A methionine sits in the middle of our binding site, on a strand where hydrophobic side chains from two binder strands and a helix meet it. It belongs to our target, the NAC-A/B domain of the nascent polypeptide-associated complex protein from Methanococcus aeolicus.

Here is the target: PKMMRQMQKMMSDMGMDSKDIKVLKITMELEDKIMVFEKPKVQVMDVMGNKTYTITGRAKNIKKDDIK

And here is our starting minibinder, 77 residues long: PPPRRLTLTIRAEEGEERRFRLDASSAESRRALRRIGRVASDDEEPFVHIVIIPPGGRVRVAFEDFPFEDAYLRSLQ

In silico complex, binder last:
């Protein structure tokens, strides 16, 4: 909480602001497993026309048991 | 062995899903895939920090114990 606010202040002082978006789930599918982020914190930052997505959260590994 | 491909899907509360693909087409992408593979091999629930720079841009993948590493993801949507 305080650390997050301090980071946002530092980014704003450098002319880089981030905006929170509400995300329900992020899935990262690999060949033999899936990583799932439930209710991750997602911020989008626009720096010089480039949008950067910053994803923070806890991941849970779900094995595909030898792929499929 | 490190993974050779990753598909990342972001399901927002509102709006369309966003999909990104990372494959082993560059040295940066291979390094990112190796790091992701290490985190995915742990049985614990790691705290993960990932940075994505679309469209056609680089994706930075950072985990608490490792620095950022650039990788390229292509938007699928």
């Amino acid at each position: 909480p305080k650390m997050m606010r301090q980071m946002q202040k530092m980014m704003s002082d450098m002319g880089m602001d981030s905006k929170d978006i509400k995300v329900l789930k992020i899935t990262m599918e690999l060949e033999d497993k899936i990583m799932v982020f439930e209710k991750p914190k997602v911020q989008v930052m626009d720096v010089m026309g480039n949008k950067t997505y910053t994803i923070t959260g806890r991941a849970k590994n779900i094995k595909k048991d030898d792929i499929k | 062995p490190p993974p050779r491909r990753l598909t990342l899907t972001i399901r927002a509360e509102e709006g369309e899903e966003r999909r990104f693909r990372l494959d082993a087409s560059s040295a940066e992408s291979r390094r990112a895939l190796r790091r992701i593979g290490r985190v995915a091999s742990d049985d614990e629930e790691p705290f993960v920090h990932i940075v994505i720079i679309p469209p056609g841009g680089r994706v930075r993948v950072a985990f608490e114990d490792f620095p950022f590493e650039d990788a390229y993801l292509r938007s699928l949507q």

That methionine is target Met28. The binder's first strand pairs with the target strand that carries it, while its third strand pairs with the one carrying target Tyr53 and Ile55. Every structure and binding effect we discuss is computed, not measured.

## Candidate 1: Ile52Asp + Pro54Tyr

We begin where the binder's third strand ends. Its Ile52 pairs backbones with target Tyr53 and rests against it, while its Pro54 touches target Lys51.

Predicted affinity hardly moves. The aspartate hydrogen-bonds to target Thr54 and the tyrosine meets target Thr52, but the old contacts go, so this looks like an even trade.

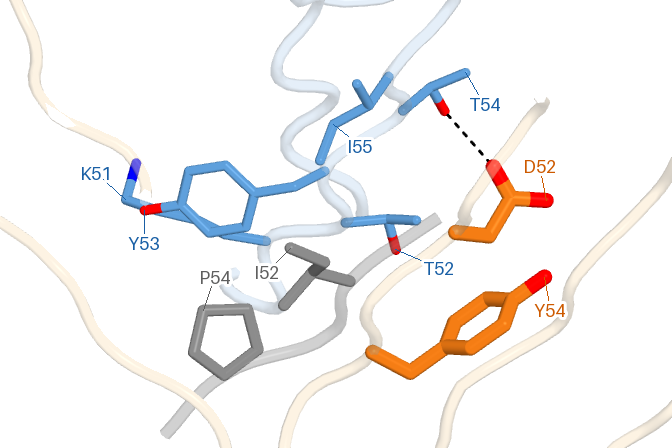
Ile52Asp + Pro54Tyr beside target Lys51 to Ile55, with old side chains gray, new ones orange and target residues blue. Here and below, any dashes link polar atoms that lie close in one sampled model; the text follows the consensus of the predictions, so the two can differ.

## Candidate 2: His49Val

Earlier on that strand, binder His49 lies against target Thr54.

Valine here is expected to leave affinity about the same. It reaches target Met28 and pairs backbones with target Ile55, but binder Ile36 loses target Met28 and Leu30, which may cancel any benefit.

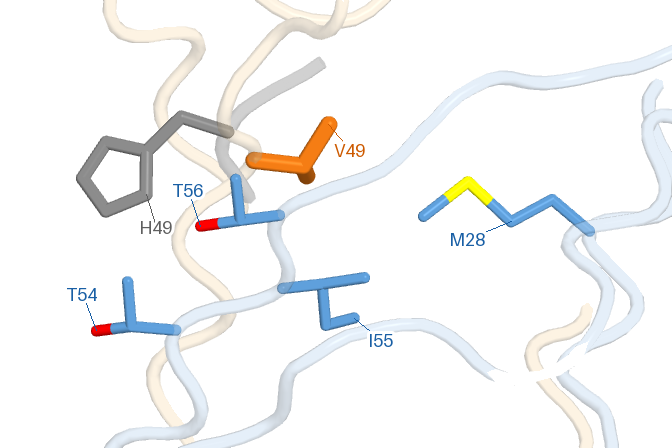
His49Val with target Met28, Thr54, Ile55 and Thr56.

## Candidate 3: Arg5His + Glu13Asp

On the first strand, binder Arg5 only grazes target Glu29 to Glu31. In the following loop, binder Glu13 bonds to the backbone of target Lys22 and touches both that residue and Leu24.

We expect no real shift in affinity. Histidine settles against target Glu31, and aspartate keeps the glutamate's contacts, suggesting that these do not need the longer side chain.

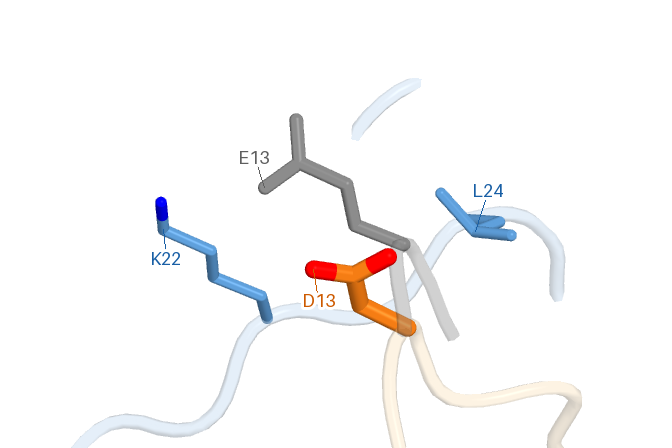
Glu13Asp next to target Lys22 and Leu24.

## Candidate 4: Ala12Asp + Ala40Leu

Binder Ala12 scarcely reaches the target. Ala40, in the binder's first helix, touches target Lys33 and Met35, with backbone hydrogen bonds to target Lys33 and Asn61.

Modelled affinity stays level. The aspartate remains peripheral, while leucine reaches target Leu30 and gives up the Asn61 bond. Binder Leu8 also loses target Ile26 and Met28, so packing seems merely to be redistributed.

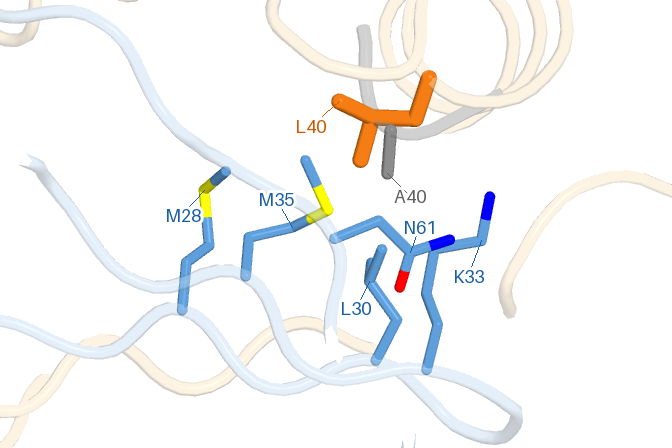
Ala40Leu among target Leu30, Lys33, Met35 and Asn61.

## Candidate 5: Arg5Gln + Ile50Trp

Binder Arg5 is at the fringe, but binder Ile50 is central: it contacts target Met28 and Phe37 and pairs backbones with target Ile55.

The pair is expected to make little difference to affinity. Glutamine stays at the fringe. Tryptophan keeps the backbone bond and lies against target Met28 and Ile55, so there appears to be room for a large ring, though no evident reward.

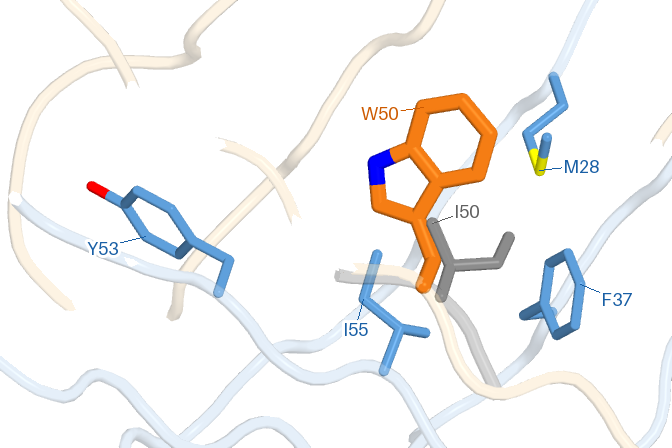
Ile50Trp with target Met28, Phe37, Tyr53 and Ile55.

## Candidate 6: Ile50Leu + Val51Arg

Still working from the starting binder, we take Ile50, against target Met28 and Phe37, together with its neighbour Val51, which skims target Thr52 to Thr54.

These replacements are expected to enhance affinity slightly, and we carry both forward. Leucine contacts target Met28 and Ile55 with the backbone pairing intact, while arginine touches target Thr52 and hydrogen-bonds to Thr54. Leucine's different branching may suit this hydrophobic patch, or arginine's reach may help; this candidate cannot separate them.

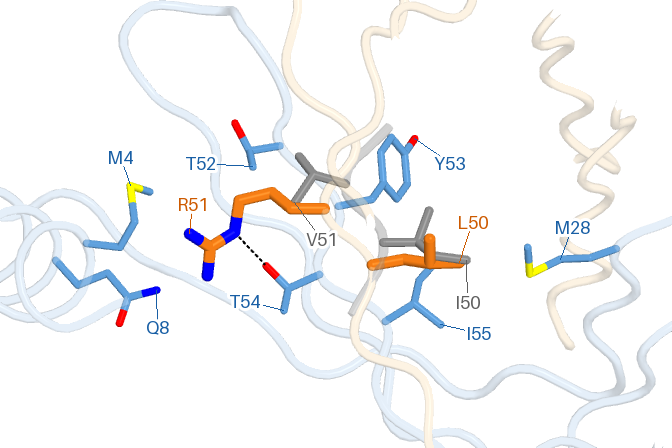
Ile50Leu + Val51Arg with target Met28 and Thr52 to Ile55.

## Candidate 7: Ala40Leu + Pro54Glu

In the best design so far, Ala40 touches target Met35 and makes a backbone hydrogen bond to target Asn61. Binder Pro54 only brushes target Asn50 to Thr52.

Affinity is expected to hold steady. Leucine again reaches target Leu30, and glutamate pairs backbones with target Lys51. Bonds from the binder's loop to target Arg58 and Asn61 disappear, perhaps offsetting those gains.

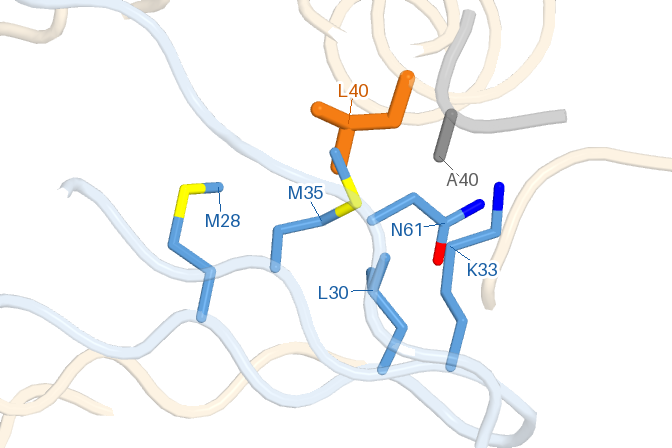
Ala40Leu near target Met28, Leu30, Lys33 and Met35.

## Candidate 8: Thr9Asp

Binder Thr9, in the first strand, pairs backbones with target Thr27.

The replacement is roughly neutral for predicted affinity. Aspartate generally suits strands less well than threonine, yet the pairing survives, presumably because it uses only main-chain atoms.

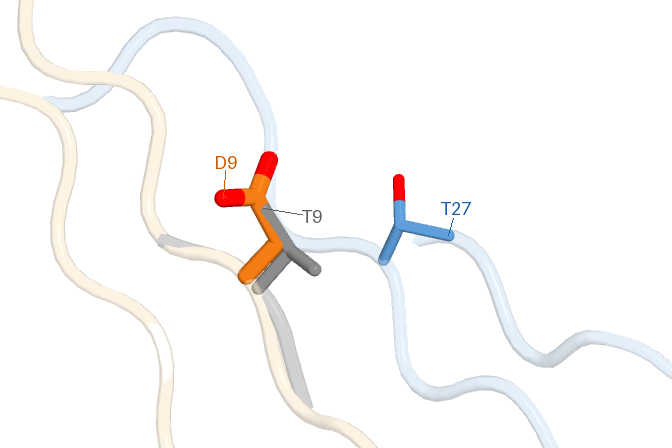
Thr9Asp opposite target Thr27.

## Candidate 9: Glu45Pro

Binder Glu45 sits in the loop leading into the third strand. It lies against target Arg58 and Lys60, with a backbone hydrogen bond to the arginine.

Proline is expected to reduce affinity, so we keep the glutamate. The new residue makes only glancing contact with target Arg58 and Ala59, and binder Asp43 and Glu44 lose their bonds to target Asn61. A plausible reading is that the rigid ring disturbs the loop shape those bonds require.

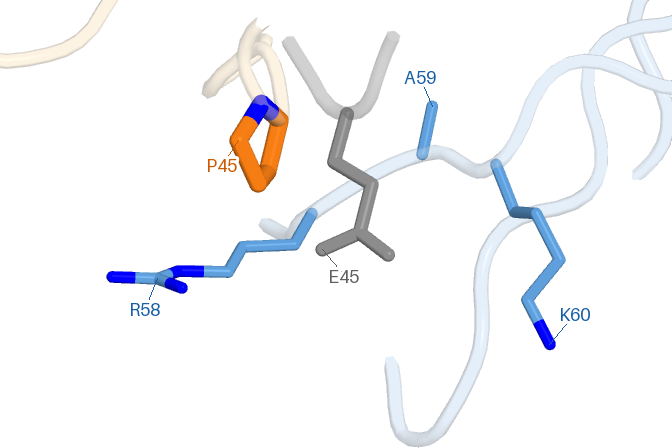
Glu45Pro beside target Arg58, Ala59 and Lys60.

## Candidate 10: Ala12Asp + Arg51Val

Binder Ala12 hovers near target Lys22 to Leu24. Binder Arg51, which here reverts to valine, contacts target Thr52 and Thr54.

Computed affinity is much as before. Neither new side chain does more than graze the target. Since the arginine's contacts seem dispensable, binder Leu50 is the likelier source of the gain in candidate 6, although the accompanying aspartate leaves some doubt.

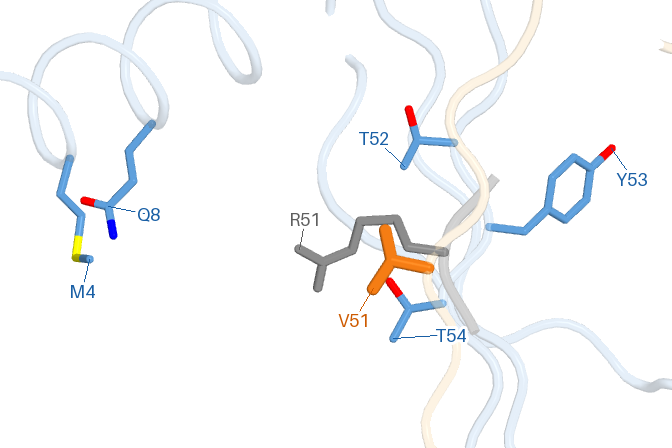
Arg51Val with target Thr52, Tyr53 and Thr54.

## Candidate 11: Leu50Tyr + Pro54Gln

Binder Leu50 nestles against target Met28 and Ile55, while binder Pro54 sits loosely by target Asn50 to Thr52.

We expect essentially unchanged affinity. Tyrosine keeps the leucine's partners, and glutamine touches target Asn50 and pairs backbones with target Lys51. As with tryptophan, an aromatic ring seems to fit without adding much.

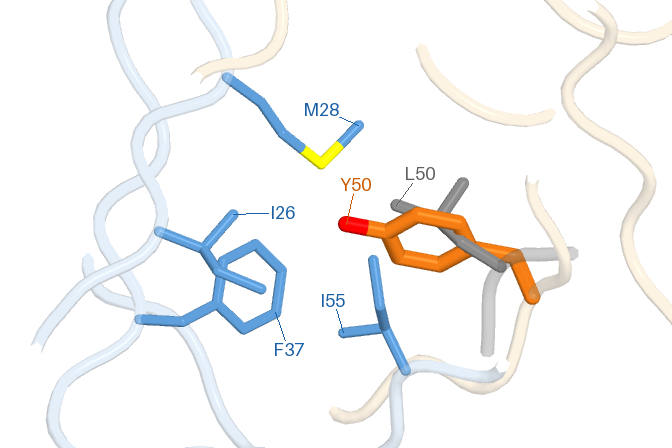
Leu50Tyr among target Ile26, Met28, Phe37 and Ile55.

## Candidate 12: Asp42Leu + Phe68Asp

Both positions lie in binder loops, and in the best design so far neither has a lasting contact with the target.

Together the replacements are expected to enhance affinity, and both stay. Leucine makes a backbone hydrogen bond to target Asn61, and aspartate just reaches target Arg58. Binder Val39 gains target Met35 and Asn61, as binder Asp43 and Glu44 release that asparagine. The helix end may be seated better, or a negative charge may suit this basic region, but the contacts do not settle which replacement matters.

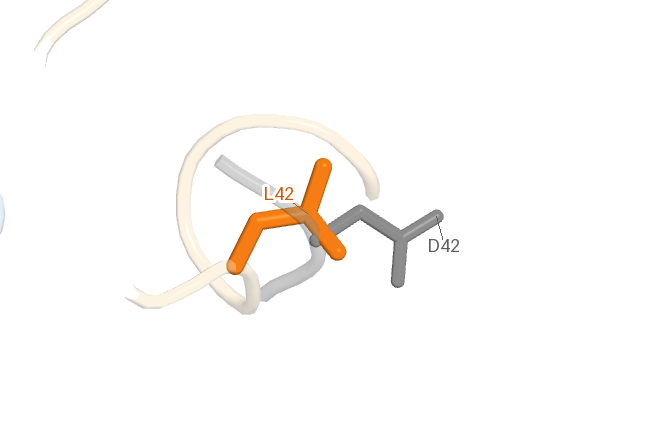
Asp42Leu, with no target residue close enough to be drawn.

## Candidate 13: Pro54Ser

Binder Pro54 now leans on target Lys51.

Serine is expected to enhance affinity a little, and it joins the best design so far. It pairs backbones with target Lys51, plausibly using the amide hydrogen that proline lacks. Glutamate and glutamine make this pairing too, without a net gain, so their companion replacements, the earlier background or serine's small size may account for the difference.

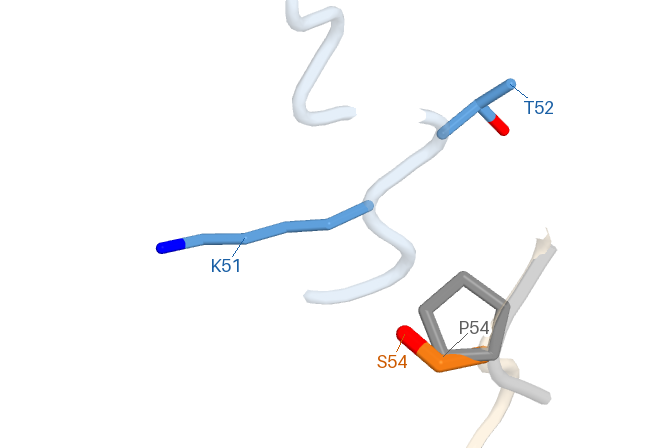
Pro54Ser next to target Lys51 and Thr52.

## Candidate 14: Glu45Pro + Phe63Ile

Binder Glu45 now simply rests against target Arg58. Phe63, on the binder's fourth strand, contacts target Met28 and Met35.

No appreciable change in affinity is expected, and neither replacement is kept. Proline touches target Arg58 and makes a backbone hydrogen bond to it, while isoleucine hardly reaches target Met35. Why is proline tolerated here? Possibly because the Asn61 bonds it disrupts in candidate 9 are already gone.

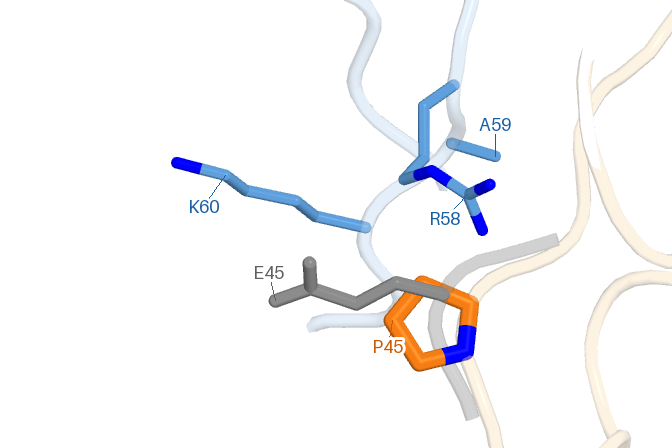
Glu45Pro alongside target Arg58 to Lys60.

## What this target wants

The best design overall is candidate 13, carrying Asp42Leu + Ile50Leu + Val51Arg + Pro54Ser + Phe68Asp. Together, these are expected to enhance affinity greatly over the start.

Its sequence is: PPPRRLTLTIRAEEGEERRFRLDASSAESRRALRRIGRVASLDEEPFVHLRIISPGGRVRVAFEDFPDEDAYLRSLQ

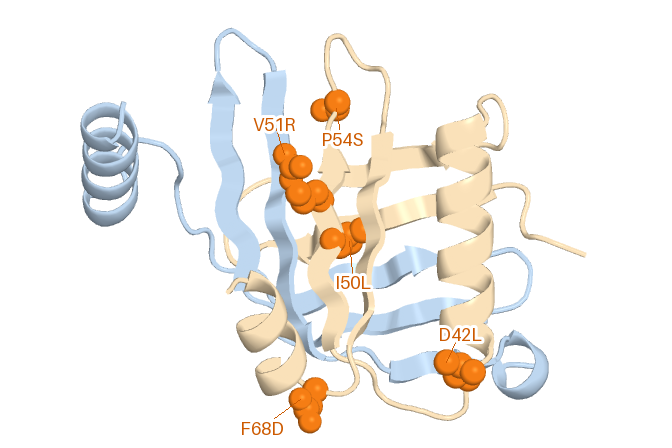
The whole final complex, with the target pale blue, the binder pale orange and side chains that differ from the start as orange spheres.

The predictions favor a binder that pairs backbones along two target strands. Binder positions 7, 9, 11 and 13 follow target Lys22 to Glu29, and positions 46, 48, 50, 52 and 54 follow target Lys51 to Ala59. Between them, hydrophobic side chains at binder positions 6, 8, 36, 50 and 63 surround target Met28, while binder Val48 covers target Phe37.

Within that binder, they favor leucine at 50, with arginine optional at 51, a small residue free to pair its backbone at 54, and leucine at 42 together with aspartate at 68. Extra bulk at 40 and aromatic rings at 50 show no predicted advantage. And they argue against proline at 45 when the residues just before it hold on to target Asn61.